The binder, an antibody Fv, covered a surface of the alphaproteobacterial chemotaxis protein CheX formed by the N-terminal tail, adjacent strands, and a helix end with its following loop. All structures and effects on binding described here were computed by a prediction model, and none was measured experimentally.

Target sequence: MSELAAPAVVSLSPVLDLQAAEPLRAELMALRGRPLTLDASQVTRLGGLCLQVLMSARKMWAEDGHSLTVDQPSSGFSEQLAAFGEPELQFGA

Starting design: VH: QITLKESGPTLVKPTQTLTLTCTFSGFSLSKRVVLISWIRQPPGKALEWLASIWSNDKKYYNPSLKSRLTVTKDTSKNQVVLTMTNMDPVDTATYYCARREKNGLGYWGQGTLVTVSS VL: DIQMTQSPSSLSTSVGDRVTITCRASQDINKFLAWYQQKPGKAPKLLIYDASKLQSGVASRFSGSGSGTDFTFTISSLQPEDVATYFCQQDRLFPLTFGQGTKLEIK

Predicted structure:
Amino acid sequence: MSELAAPAVVSLSPVLDLQAAEPLRAELMALRGRPLTLDASQVTRLGGLCLQVLMSARKMWAEDGHSLTVDQPSSGFSEQLAAFGEPELQFGA
Amino acid sequence: QITLKESGPTLVKPTQTLTLTCTFSGFSLSKRVVLISWIRQPPGKALEWLASIWSNDKKYYNPSLKSRLTVTKDTSKNQVVLTMTNMDPVDTATYYCARREKNGLGYWGQGTLVTVSS
Amino acid sequence: DIQMTQSPSSLSTSVGDRVTITCRASQDINKFLAWYQQKPGKAPKLLIYDASKLQSGVASRFSGSGSGTDFTFTISSLQPEDVATYFCQQDRLFPLTFGQGTKLEIK
Repeated sequence: MSELAAPAVVSLSPVLDLQAAEPLRAELMALRGRPLTLDASQVTRLGGLCLQVLMSARKMWAEDGHSLTVDQPSSGFSEQLAAFGEPELQFGA
Repeated sequence: QITLKESGPTLVKPTQTLTLTCTFSGFSLSKRVVLISWIRQPPGKALEWLASIWSNDKKYYNPSLKSRLTVTKDTSKNQVVLTMTNMDPVDTATYYCARREKNGLGYWGQGTLVTVSS
Repeated sequence: DIQMTQSPSSLSTSVGDRVTITCRASQDINKFLAWYQQKPGKAPKLLIYDASKLQSGVASRFSGSGSGTDFTFTISSLQPEDVATYFCQQDRLFPLTFGQGTKLEIK
């Protein structure tokens, strides 16, 4: 059964501000080519530029035919998505 | 400091069920997204992946052994448990638990040798 | 299942020599290949992941290259403490599969 791709995990930093955007983008790009799960359990702040990085990654993974999912989202993560007008943004599927 | 340790019986008779426990320190299954894998190594032979479990309870099994394997977690004890039924002398091996780090198995327990003999 | 074939199965060489070990996958695994070192009675130690990325705390004399199906592991200058068995592992698809290993010895 060669279709069951082994996934990777990225632990999102607690503070995803302007300075975190490029390091986050670089880390995600290095993991392109396999299913990816984001551990959002520690996030307290999600800035708009980092949100754009995550949304762009979602599109890239979908184009690759792989899932990008968020697991264990903190209340801070979910609240910031809502504040940016994305309260029901879903990663994956 | 992240450590893993395997525990369980070292001698099992043919047909018995093996139960092994992996106990973690330095991280919590309830607070992190992690993938824990069980791997075995028969003496002098290659490593063989058995099963993996996510902290969110998603599970993967080696298809060649799937009917004999069950992996579960106990988040209150910070443990993962492997059960393997109908043991046979060919299952004699050192059994490891490992945690995935980046795109490799970066943290390993010390291993436990399980001998299957009458 | 993806089969991993290592070459050579054993190698004996001198301190200071360059060591090269190869690993071939039975199908494309992109760059999702890891290299491990294992000493007798010990758990494997991750050296290289994603074909070429050095794990933290691993000496810079170790390196890896390749993509697709053909991969190379190199020790630029063999040291006495490098005596061990080395093996690759494909990390792209379940079941995860390992090469049979290369036993490295010093003459």

The prefixes H: and L: mark heavy- and light-chain residues, numbered sequentially along each chain; target residues have no prefix. Initially, CDR-L3 lay along the tail from E3 to P7, H:V33 and H:W54 rested against V9, and salt bridges joined H:R32 to D39 and L:D91 to R34.

## Variant 1: L:R92L

In CDR-L3, L:R92 formed a main-chain hydrogen bond with A6. Its mutation to leucine was predicted to be beneficial, and this variant became the working design. The bond persisted, and the H:R32 backbone gained one to Q72, although some packing on R34 and P7 was lost. Removing a positive charge near R34 may have eased repulsion.

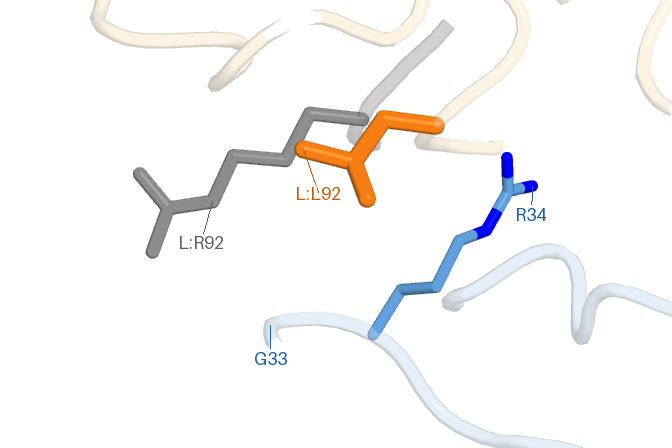
L:R92L beside G33 and R34, with the old side chain in gray, the new one in orange and target residues in blue. Only one of the repeated predictions is pictured each time, with dashes for its possible hydrogen bonds; the text goes by what most predictions agree on, which may be fewer bonds.

## Variant 2: H:R100N

H:R100 in CDR-H3 hydrogen-bonded to the P7 backbone while lying near the like charge of R34. With asparagine, predicted affinity fell sharply. The binder could not be placed reliably, so new contacts were unknown. The shorter side chain may have failed to reach P7 or fill the space left by arginine.

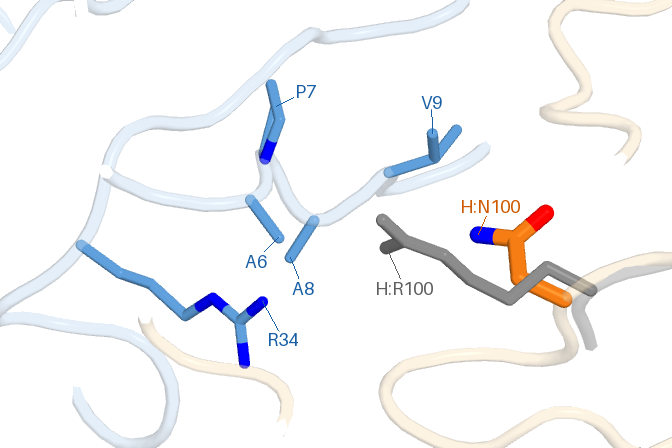
H:R100N with A6 to V9 and R34.

## Variant 3: H:N56D/H:R100V/H:N103R

H:N56 in CDR-H2 bonded to D71 and H:R100 to P7, while H:N103 in CDR-H3 grazed A8, L31 and R34. The triple mutation was predicted to be neutral and was not kept. In a shifted pose, H:D56 had no stable contact and H:V100 only brushed V9, but H:R103 packed against A8 and L31, bonded to the V9 backbone and formed a salt bridge with E27. H:R32 switched from D39 to D71. Gains and losses apparently cancelled.

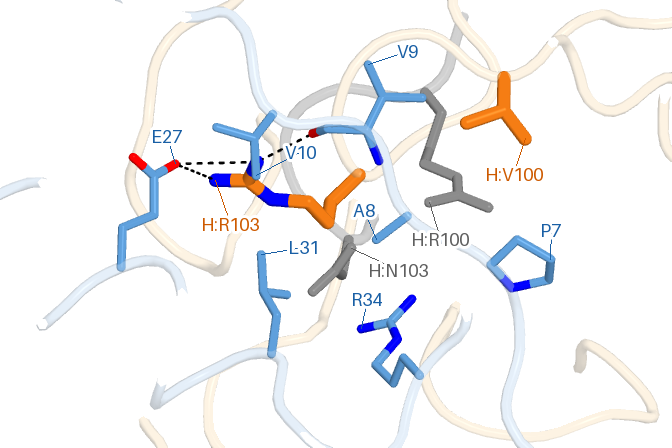
H:R100V/H:N103R with P7 to V10, E27, L31 and R34.

## Variant 4: L:L93F

L:L93 lay against E3 and A5 in the tail. The phenylalanine variant was predicted to bind worse and was dropped. The ring retained these contacts and added L4, while H:R32 lost its packing on Q42. The contacts offered no clear explanation.

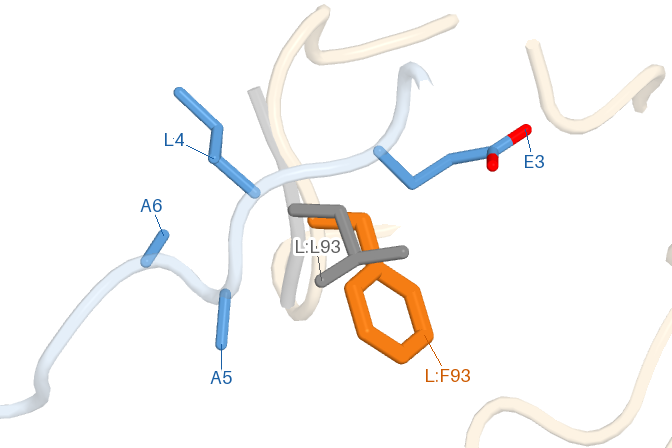
L:L93F alongside E3 to A6.

## Variant 5: L:K31G

L:K31 in CDR-L1 donated a hydrogen bond to the A30 backbone at the helix end. On mutation to glycine, the modelled interface deteriorated markedly, so lysine stayed. Glycine made no lasting contact, and H:R32 again left Q42. Besides removing the bond, glycine may have loosened the loop.

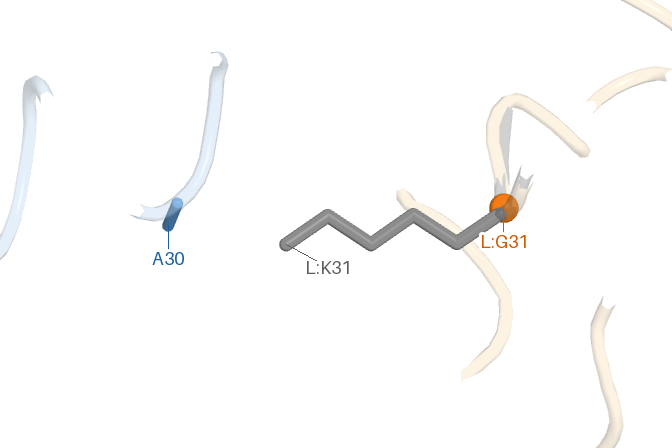
L:K31G near A30.

## Variant 6: H:R32N/L:L92R/L:L93Y

H:R32 in CDR-H1 engaged S11, D39, Q42 and Q72; L:L92 bonded to A6, and L:L93 touched E3 and A5. Together, the mutations were expected to reduce affinity greatly and were discarded. H:N32 kept only marginal contact with Q72, L:R92 lacked the A6 bond, and L:Y93 lay on E3 and L4. Loss of the D39 salt bridge was a plausible cause, though it was not isolated from the light-chain changes.

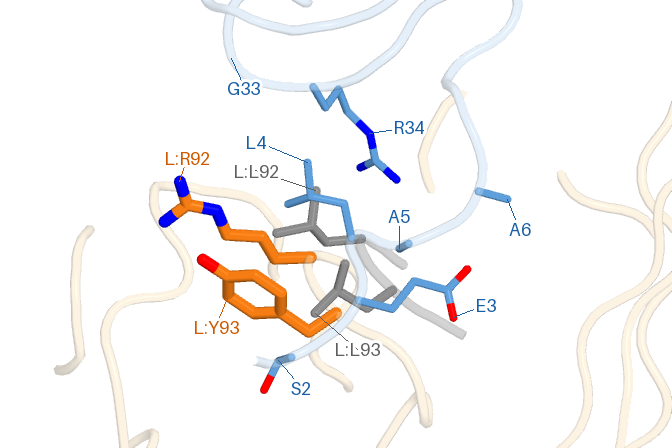
L:L92R/L:L93Y with S2 to A6, G33 and R34.

## Variant 7: L:N30Q

L:N30 in CDR-L1 made only glancing contact with R32 and G33. Lengthening it to glutamine was predicted to be strongly deleterious, and the working design stood. Glutamine packed against G33 and bonded to its backbone, while the distant H:R32 lost its bond to Q72. These changes did not readily account for so large an effect.

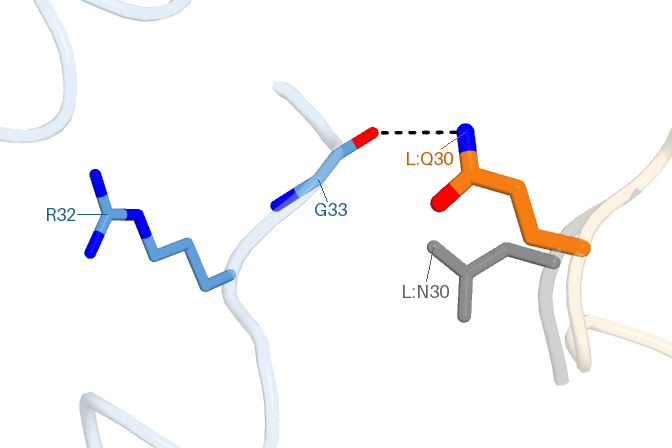
L:N30Q next to R32 and G33.

## Variant 8: L:F32Y

The L:F32 ring in CDR-L1 rested against R34. Predicted affinity dropped steeply with tyrosine, which was rejected. The pose moved, leaving L:Y32 without a stable partner and breaking the bond from H:N56 to D71. The added hydroxyl may have been hard to accommodate in the original arrangement.

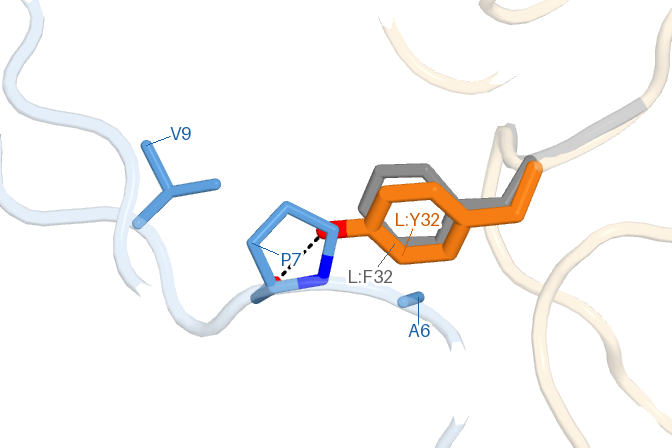
L:F32Y with A6, P7 and V9, the earlier binder superposed on the variant's pose.

## Variant 9: H:S30F/L:F32W/L:F94I

H:S30 in CDR-H1 skimmed Q72, L:F32 touched R34, and L:F94 covered L4 to A6 with a main-chain bond to L4. The modelled interface deteriorated with this combination, which was set aside. H:F30 found no partner, whereas L:W32 packed against L31 and R34. L:I94 bonded to the backbone of E3 instead of L4, and L:L92 lost its bond to A6. Disturbed pairing with the tail may have been responsible, but no single mutation could be blamed.

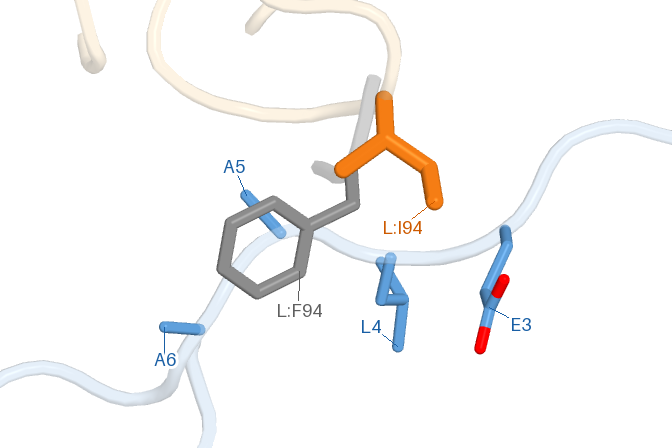
L:F94I alongside E3 to A6.

## Variant 10: H:S55G

H:S55 in CDR-H2 scarcely reached Q72. The glycine variant was predicted to bind much worse and was not retained. No dependable pose emerged. So slight a contact could hardly explain the result; serine may instead have supported the loop's shape.

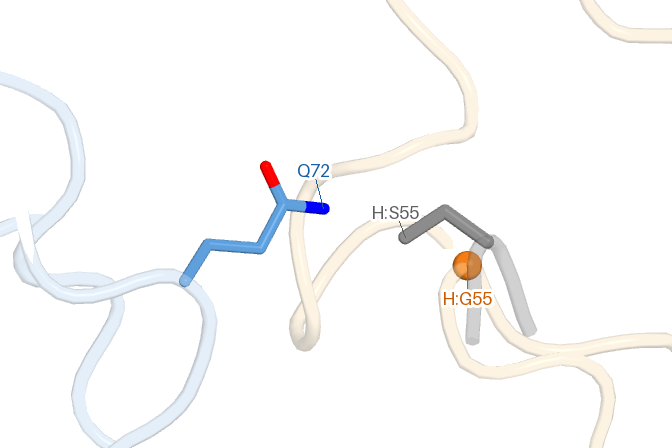
H:S55G near Q72, the variant superposed on the earlier pose.

## Variant 11: H:N103W

H:N103 sat at the edge of contact with A8, L31 and R34. Tryptophan was expected to reduce affinity severely, and asparagine remained. The binder's placement became uncertain. Since flexible arginine had been accommodated in variant 3, albeit with other mutations, the rigid bulk of the indole may have been the obstacle.

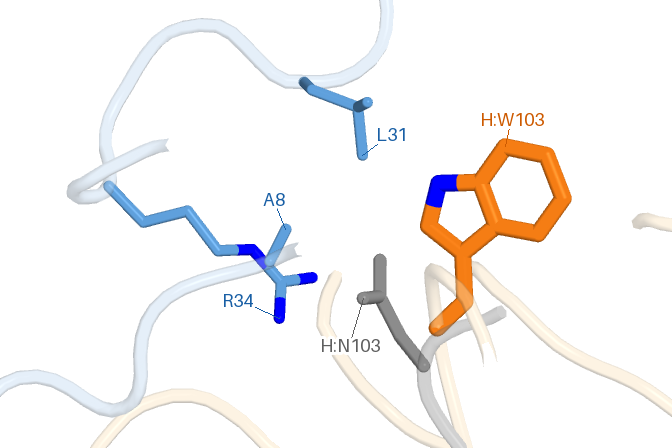
H:N103W with A8, L31 and R34.

## Variant 12: H:R100Y

Tyrosine replaced H:R100, the arginine bonded to the P7 backbone near R34. The mutation was predicted to be highly deleterious and was abandoned. As with asparagine, the complex could not be modelled with confidence. The ring may have fitted poorly while its neighbours were unchanged.

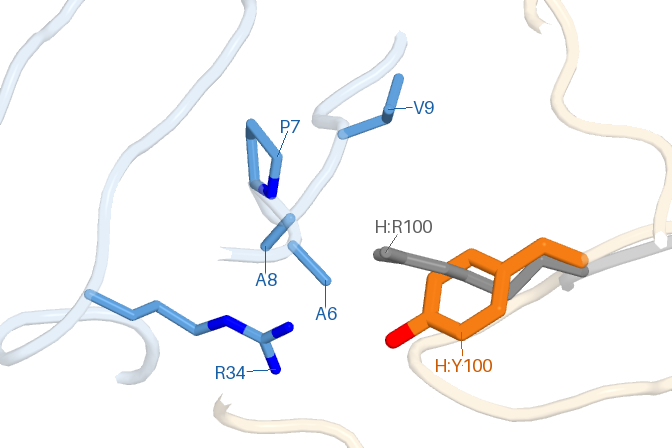
H:R100Y with A6 to V9 and R34, the variant superposed on the earlier pose.

## Variant 13: H:R100Y/L:N30S/L:F32S

The same tyrosine was combined with serines at L:N30, which grazed R32 and G33, and L:F32, which lay on R34. Predicted affinity was essentially unchanged, and the working design was kept. In a shifted pose, H:Y100 bonded to the P7 backbone and packed against V9, L:S32 hydrogen-bonded to R34, and L:S30 had no persistent contact. H:R32 again exchanged D39 for D71. The smaller light-chain residues may have allowed an arrangement with room for tyrosine.

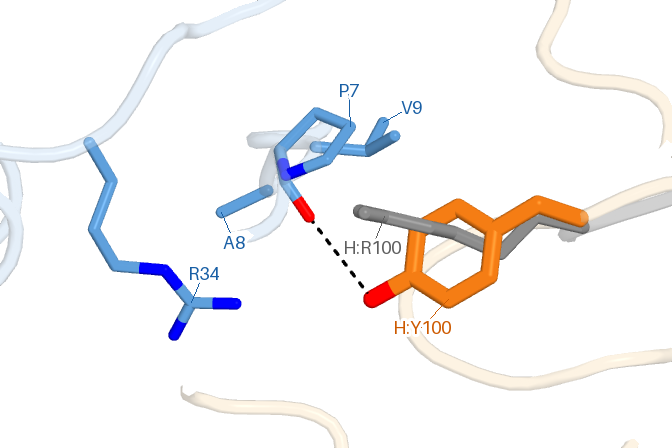
H:R100Y with P7 to V9 and R34, the earlier binder superposed on the variant's pose.

## Variant 14: H:W54L/L:N30R/L:F94L

H:W54 in CDR-H2 covered P7 and V9, L:N30 lightly touched R32 and G33, and L:F94 lay along L4 to A6. Predicted affinity rose substantially, making this variant the working design. L:R30 hydrogen-bonded to the backbones of A30 and R32. L:L94 kept the main-chain bond to L4 and packed against A6 and P7, while H:L54 only brushed V9 and T37. CDR-H1 added contacts with T37 and S41, although H:N56 lost its bond to D71. Arginine plausibly suited the exposed carbonyls at the helix end, and the smaller leucines may have let the binder settle, but their contributions were not separated.

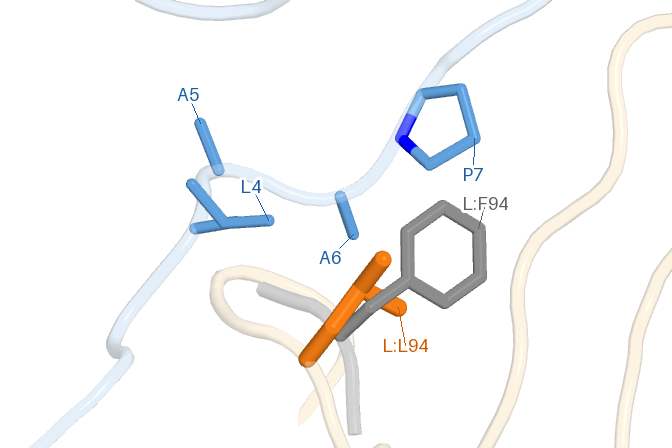
L:F94L with L4 to P7, the earlier binder superposed on the variant's pose.

## Variant 15: L:K31I

In the new working design, L:K31 no longer contacted the target consistently. Isoleucine was predicted to be neutral and was not adopted. It too made no stable contact. With L:R30 now engaging A30, the lysine had probably become dispensable.

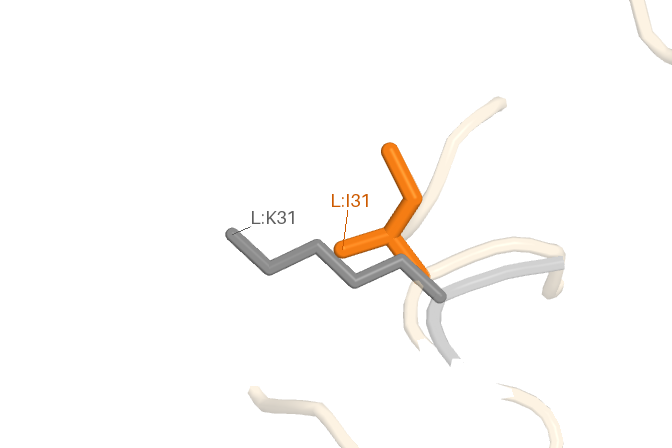
Close-up of L:K31I, with no target residue near enough to be drawn.

## Final design

Variant 14 was the best overall, carrying H:W54L/L:N30R/L:R92L/L:F94L. It was predicted to bind far better than the starting design, and its interface was modelled with confidence.

Final sequence: VH: QITLKESGPTLVKPTQTLTLTCTFSGFSLSKRVVLISWIRQPPGKALEWLASILSNDKKYYNPSLKSRLTVTKDTSKNQVVLTMTNMDPVDTATYYCARREKNGLGYWGQGTLVTVSS VL: DIQMTQSPSSLSTSVGDRVTITCRASQDIRKFLAWYQQKPGKAPKLLIYDASKLQSGVASRFSGSGSGTDFTFTISSLQPEDVATYFCQQDLLLPLTFGQGTKLEIK

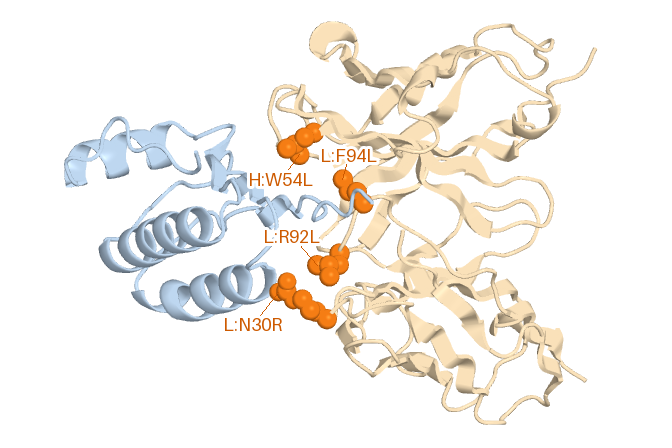
The whole final complex, with the target in pale blue, the binder in pale orange and the mutated side chains as orange spheres.

The predictions favored a binder that held the tail, strands and helix end together. Along the tail, they favored leucines at L:92 to L:94, with main-chain bonds to L4 and A6. On the strands, the preferred design used an arginine at H:32 for D39, S11 and S41, and a compact hydrophobic residue at H:33 against V9 and its neighbours. At the helix end, it offered backbone carbonyls a long hydrogen-bond donor, L:R30, which was tested only alongside leucines at H:54 and L:94. Nearby, R34 was held by the acidic L:D91 and the nonpolar L:F32 and L:L92.

The predictions disfavored glycine at L:31 or H:55, aromatic residues at L:93, tryptophan at H:103, tyrosine at L:32 and glutamine at L:30. They also favored retaining H:R100 despite its proximity to R34 and the absence of its P7 bond from the final model: replacements were tolerated only with accompanying mutations and a shifted pose, and brought no predicted gain.